The target is a MOSC domain-containing protein from Pseudomonadota.

Target sequence: MRIEFLYRYPVKGLSAEAIEAAEVEEGGAIPWDRAFALAQGDAGFDPAAPGWLPKANFMCQARNARIAALSSVFDPRSGQLMIRAPDGTGVAANALTEPGRAEIGAFLTSWLGEEARGEPRFHYVPGHMFSDQRPKVVSLINIASLRDYEAKVGARRHRRRFRANVWFSGAPAWAERDWVGQTLQLGGATVRVVKGIVRCPATQVNPETAQRDADPVAELRELYGHTELGVHAEVIEAGRFAMGDAMELLGD

Starting minibinder: DDDEAYFALQFALLKAFDKAQRAGDKKAMDFIKKVFMAARKEYIKLQEKKDKSGGKKSSKKKR

Predicted starting complex, target first:
């Protein structure tokens, strides 16, 4: 098995960044993955005591398809985040500073329009991941599973709909469904597969057009009797993994 | 890979924008914003082309 594509998503709900490699710590995420989020004004998120909240408390593609039209890029060294919209609007500011986060939050709130609740705020908390899961996780999708799904629906379903970190090859379609509870070597890191990923309405959004042009949840349910694609894993031994690195199932 | 080339370009444009902003060079900032959006437009065309592997658009009802 081999890593074929590797992505991070610095801002929850915004565009993927292709990366060459990741250095992960035990119990950690891919660095800068979901490091930022826009909390809706009625969310109970406290940056002084950060805890996990369900994704409906944040700007997300499940509820806010129009954010898929935004293009973003983040420089960890400077802290600069640039976000551009198709209409020529955007923001460029230091996401690691409160004034910069206020500017970014104002732009994203304006972009949400009527979908904004109260006064949304753009957050960064060192060491916090705005994950859909309570623990910090890495998401893994088998390319063969996606191809089997595409063949059965008779249409392409672009991999970026699914917002995964690691896309891998070299396993039979759906083999990863049997990995829950097992340990996996991921390049130089070791991970435990903890659950299948139940897909949500975010997968309806075409990452290029920002249109809800498909229904993968309904399609998976019809074809397979479940709504899962991919698995979540937790890092249990620190290490580095990169594009082209080997993956190996180690067992229980 | 198109994603790697695209991200590398967008990252270089961000770095150029930062320099222009520190210099107060609004003409350079506007130019970089335009190139950023043009690159995104071309990237979308490439992704759509790759996704259309021999398929045809159909206006027929499904039955």

All structures and binding outcomes described here are computed predictions, not measurements.

## Candidate 1

Q: How does the starting binder, our first parent, respond to F17H, I44Y and D51N?

A: These replacements are predicted to impair binding severely. In the parent, F17 in helix 1 rests against target M82 and A92, while I44 and D51 in helix 2 meet target E208 and R156. The candidate cannot be placed reliably, so the cause is unclear. The parent stays.

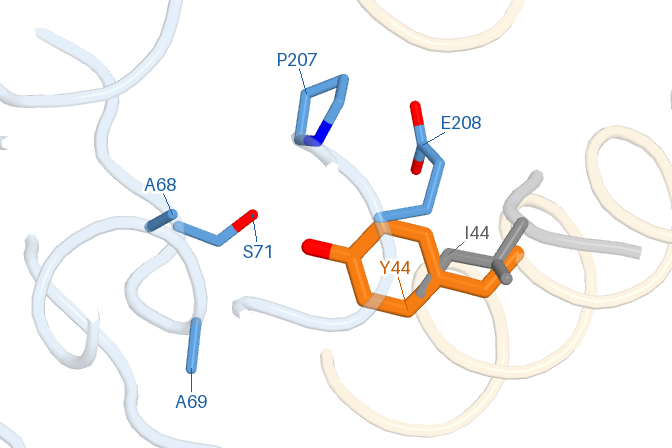
I44Y overlaid on the parent's pose near target S71, P207 and E208, with the old side chain gray, the new one orange and target residues blue. These views use one predicted model apiece and draw its polar contacts as dashes; only those that persist from model to model count as bonds in the text.

## Candidate 2

Q: What does K62Y do in the binder's tail?

A: It is predicted to be deleterious. K62 has no stable partner, and the tyrosine only grazes target E219. Meanwhile binder D51 loses touch with target R156, which may account for the decline. The replacement is dropped.

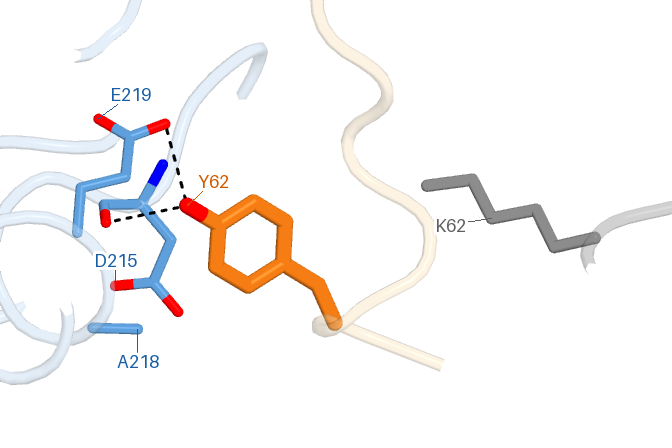
K62Y near target D215, A218 and E219, with the old binder overlaid on the new pose.

## Candidate 3

Q: What about G54Y, in the loop after helix 2?

A: This is predicted to improve binding. Glycine makes no lasting contact, whereas tyrosine lies against target E150, G154, A155 and R156 and hydrogen-bonds to the backbone of E150 and A151. A broad ring with a polar tip appears to suit this exposed backbone, outweighing the loss of binder D51's contact with target R156. This becomes the parent.

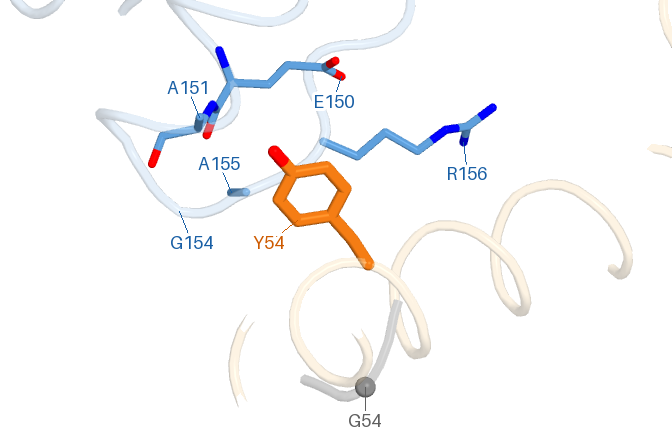
G54Y with target E150, A151, G154, A155 and R156, the old binder overlaid on the new pose.

## Candidate 4

Q: How does K62Y fare alongside Y54?

A: Here it is predicted to be neutral. Neither lysine nor tyrosine settles on the target, consistent with a mobile tail. The parent is unchanged.

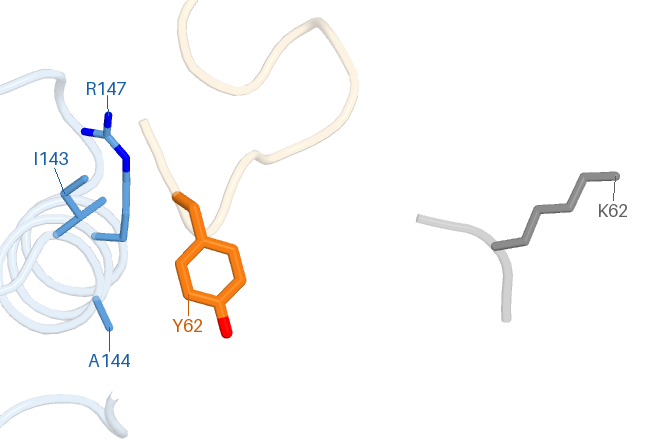
K62Y near target I143, A144 and R147, with the old binder overlaid on the new pose.

## Candidate 5

Q: What follows from E4D, K15E and R22K in helix 1?

A: The set is predicted to be strongly deleterious. In the parent, E4 touches target M243, K15 sits near the like charge of target R77, and R22 brushes target S78. No dependable pose emerges. The charge reversal is the most drastic change, but this candidate cannot single it out. None is kept.

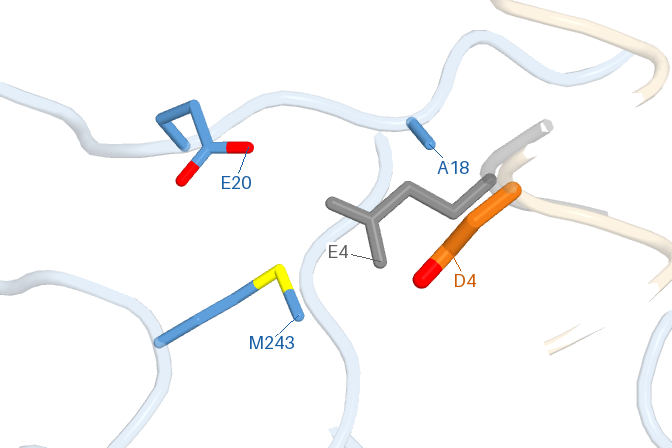
E4D overlaid on the parent's pose near target A18, E20 and M243.

## Candidate 6

Q: What happens with F17Y, F36M and M37D?

A: Together they are predicted to impair binding greatly. Residue 17 trades target A92 for M82 and R84, hydrogen-bonding to the latter. F36 covers target S71, V73, M82 and R84, and M37 meets R84 and P86, but neither successor holds a contact. The pose shifts, rearranging contacts at the binder's N-terminus. Losing the F36 ring from this strand surface is a plausible cause, though untested alone. The parent remains.

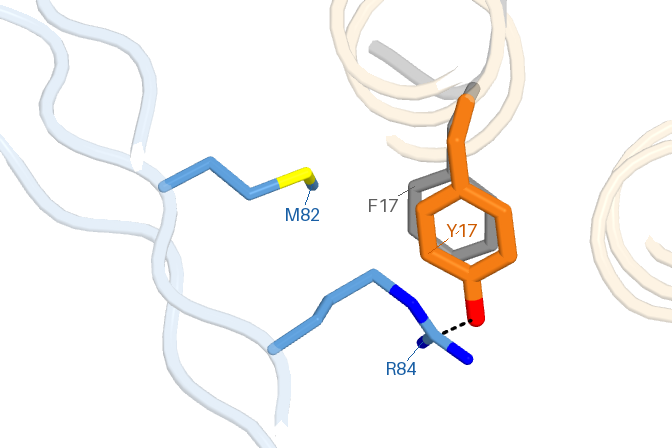
F17Y with target M82 and R84, the old binder overlaid on the new pose.

## Candidate 7

Q: What does K15E do by itself?

A: It is predicted to be highly deleterious, leaving no credible pose. An acid might seem a better neighbor for target R77 than lysine is, but target D75 is also nearby and may repel it. This replacement could be enough to explain candidate 5, and it is discarded.

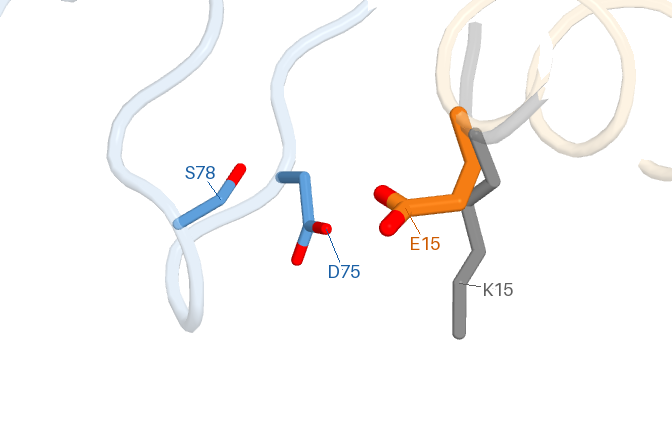
K15E overlaid on the parent's pose near target D75 and S78.

## Candidate 8

Q: What is the effect of Q21N in helix 1?

A: The replacement is predicted to be neutral. Glutamine hydrogen-bonds to target Q80, which the shorter asparagine scarcely reaches, so that bond seems to contribute little. The parent keeps Q21.

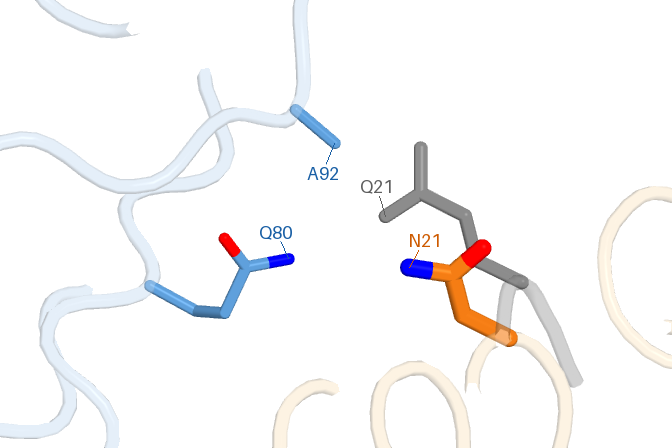
Q21N near target Q80 and A92.

## Candidate 9

Q: How do E4M, F11Y and K50R fare?

A: They are predicted to impair binding sharply. In the parent, E4 meets target M243, F11 lies over target V73 and D75, and K50 leans on target R156 despite their shared charge. An added hydroxyl at position 11 might crowd the strand, but without a trustworthy pose the blame cannot be assigned. All are dropped.

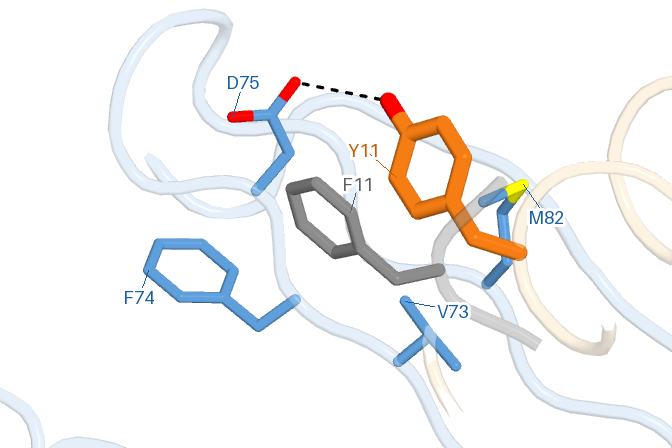
F11Y near target V73, F74, D75 and M82.

## Candidate 10

Q: And L14Y, D18S and Q21V, along one face of helix 1?

A: This combination is predicted to be very deleterious, with no convincing placement. L14 nestles among target V73, F74, D75, Q80 and M82, while D18 and Q21 hydrogen-bond to Q80. Tyrosine may be too bulky for the leucine's site, though the polar partners change at the same time. The parent stands.

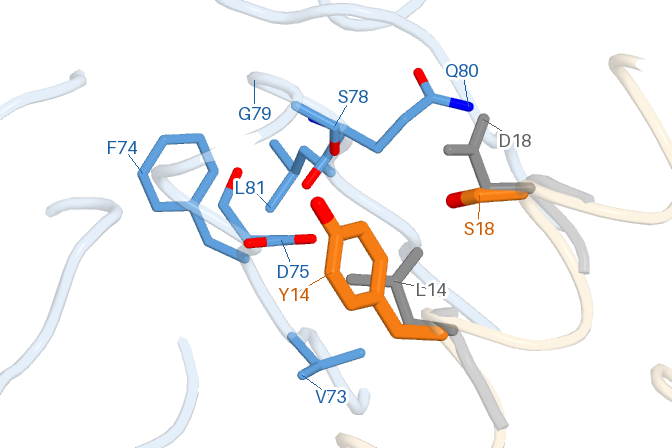
L14Y and D18S overlaid on the parent's pose near target V73, F74, D75, S78 and Q80.

## Candidate 11

Q: What comes of F7I, K50Y and D51E?

A: The three are predicted to impair binding severely. Binder F7 touches target Y7, A16, A18 and R160. K50 lies against target R156, with which D51 forms a salt bridge in this parent. Branched isoleucine could fit poorly, or the R156 pairing could be disturbed, but the pose is too uncertain to tell. Nothing carries forward.

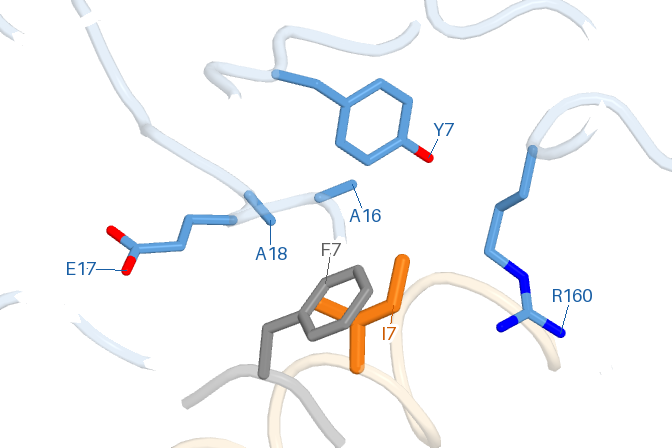
F7I near target Y7, A16, E17, A18 and R160.

## Candidate 12

Q: What do F7M, M37D and R40K do together?

A: They are predicted to be beneficial. Flexible M7 keeps the contacts with target Y7, A16 and A18, exchanging R160 for E17. D37 forms a salt bridge with target R84, where methionine only made close contact. K40 retains the arginine's hydrogen bond to target S71, gives up one to the A69 backbone, and pairs with E208.

Elsewhere, binder E4 hydrogen-bonds to target Y7, and binder K15 pairs with target D75. Better charge matching may explain the gain, although no replacement is isolated. M37D also appears in candidate 6, so its value may depend on its neighbors. This is the new parent.

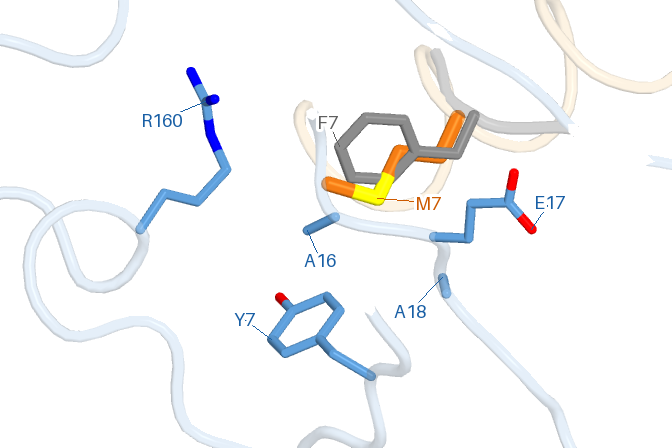
F7M with target Y7, A16, E17, A18 and R160.

## Candidate 13

Q: What if the binder then takes K40N?

A: The change is predicted to be strongly deleterious, and no reliable pose remains. Asparagine is uncharged and probably too short to match lysine's links to target S71 and E208. Since arginine also supports a pose, length and positive charge both look useful here. K40 stays.

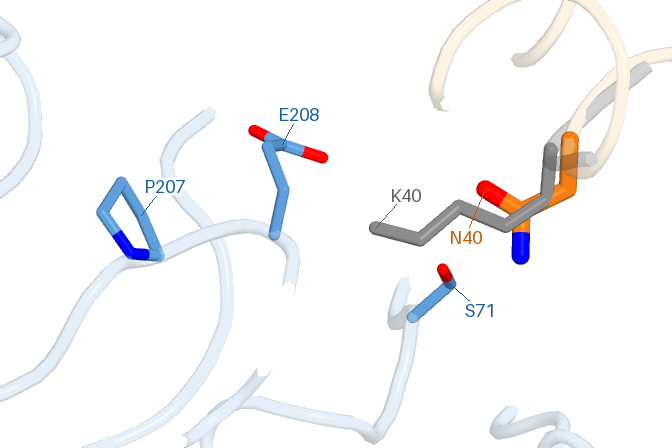
K40N overlaid on the parent's pose near target S71, P207 and E208.

## Candidate 14

Q: How does the parent respond to E4D, Y43N and K62Y?

A: The set is predicted to improve binding. D4 keeps the hydrogen bond to target Y7 but no longer touches F5. N43 gives up tyrosine's hydrogen bond to target R160 and donates one to E208. Y62 rests against target A144 and R147, where lysine has no partner.

Binder M7 now reaches target R160, perhaps using room left by the smaller residue 43. Binder Q10, K15 and K40 lose their links to target V73, D75 and S71, respectively. The credit cannot be divided, and all three replacements enter the parent.

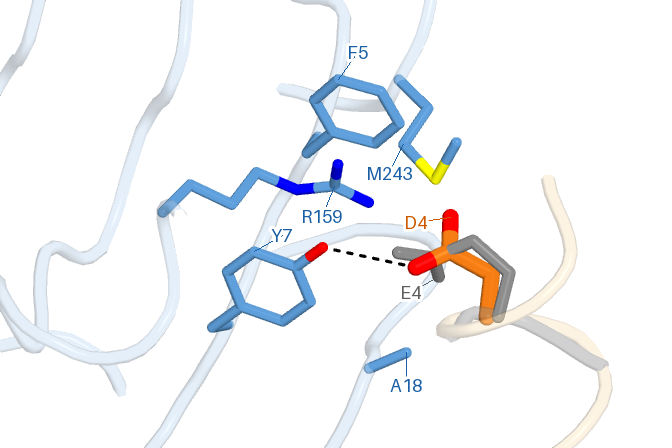
E4D near target F5, Y7, A18, R159 and M243.

## Candidate 15

Q: What does D4Y do near the start of helix 1?

A: It is predicted to impair binding greatly. The hydrogen bond to target Y7 gives way to contacts with target I19 and E20, including their backbone, and the binder adopts a different pose. The site seems to suit an acid, aspartate or glutamate, better than a bulky ring. D4 is retained.

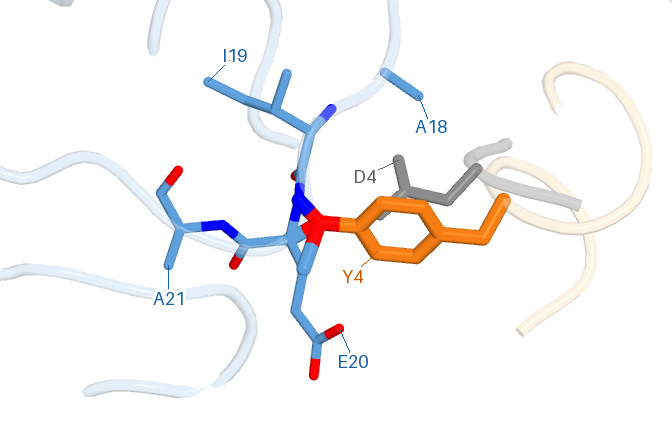
D4Y with target A18, I19, E20 and A21, the old binder overlaid on the new pose.

## Candidate 16

Q: What results from F11I, L14K and I44L?

A: These are predicted to be severely deleterious, and the binder's position becomes uncertain. F11 and L14 both cover target V73 and D75, while I44 touches target E208. Putting a charge into the largely nonpolar site of L14 is a likely cost, though the other replacements may contribute. The parent is kept.

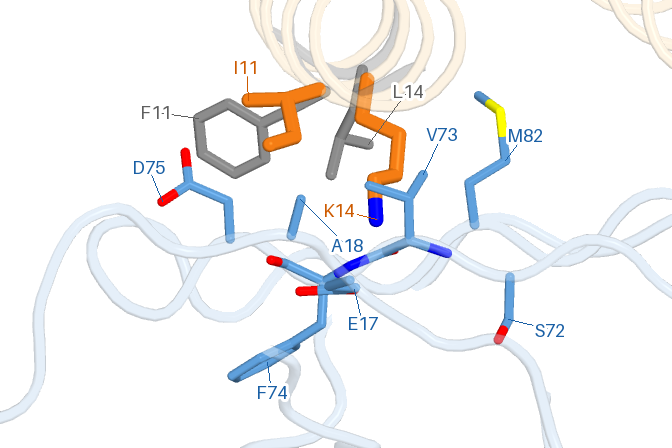
L14K and F11I overlaid on the parent's pose near target V73, F74, D75 and M82.

## Candidate 17

Q: What about D18T, K33L and Y62D?

A: Overall they are predicted to be neutral. T18 touches target Q80, shedding aspartate's hydrogen bond to S78 and its unfavorable closeness to D75. L33 lies against target M82 and R84, removing a like-charge pairing with R84. D62 lets go of target A144 and R147, and binder K15 is no longer close to target R77. Gains and losses may cancel, or all may be small. The parent is unchanged.

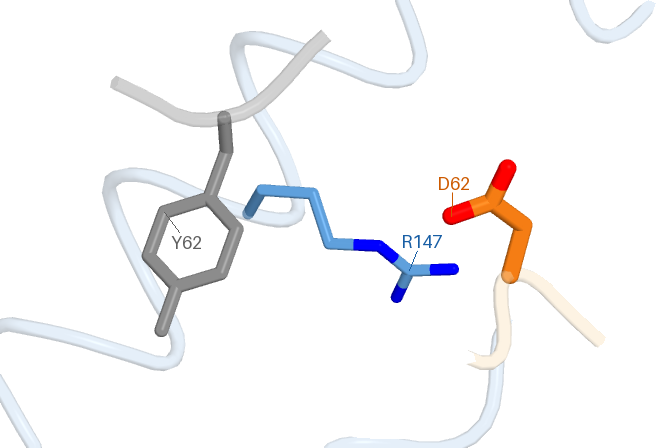
Y62D near target R147, with the old binder overlaid on the new pose.

## Candidate 18

Q: What does Y62M do alone?

A: It too is predicted to be neutral. Methionine holds neither of tyrosine's contacts with target A144 and R147, so these seem dispensable. That suggests the gain in candidate 14 owes more to E4D, Y43N or both. The parent keeps Y62.

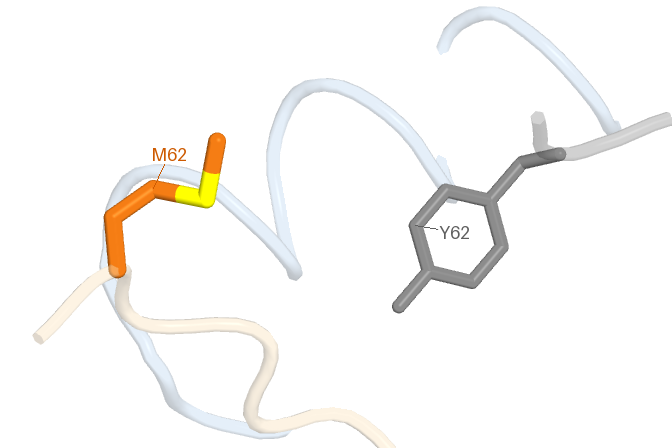
Y62M with the old binder overlaid on the new pose and no target residue close enough to draw.

## What the predictions favor

Candidate 14 is the best design overall, carrying E4D, F7M, M37D, R40K, Y43N, G54Y and K62Y. It is predicted to bind far better than the start, with a confidently modelled interface.

Final sequence: DDDDAYMALQFALLKAFDKAQRAGDKKAMDFIKKVFDAAKKENIKLQEKKDKSYGKKSSKKYR

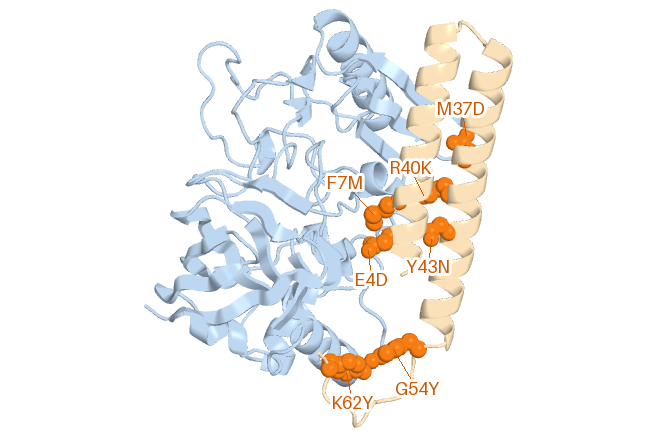
The final complex, with the target pale blue, the binder pale orange and side chains that differ from the start as orange spheres.

The predictions favor a nonpolar core of binder F11, L14, F17 and F36 over the target surface around V73 and M82, with M7 beside target Y7 and A18. Every candidate that alters those four core residues fares much worse, though always with other replacements present.

Around the core, they favor an acid at binder position 4 for target Y7, lysine at 15 near target D75, and a long positive side chain at 40 near target E208. Tyrosine at 54, against target E150 to R156, is the only replacement predicted to help on its own. The best design also pairs binder D3 with target R159 and R160, D37 with R84, N43 with E208, and D51 with R156, although their separate contributions are untested.

Binder position 62 looks tolerant in the later designs, and position 21 accepts a shorter amide. The clearest things to avoid are a bulky ring at 4, an acid at 15 and a short, uncharged side chain at 40.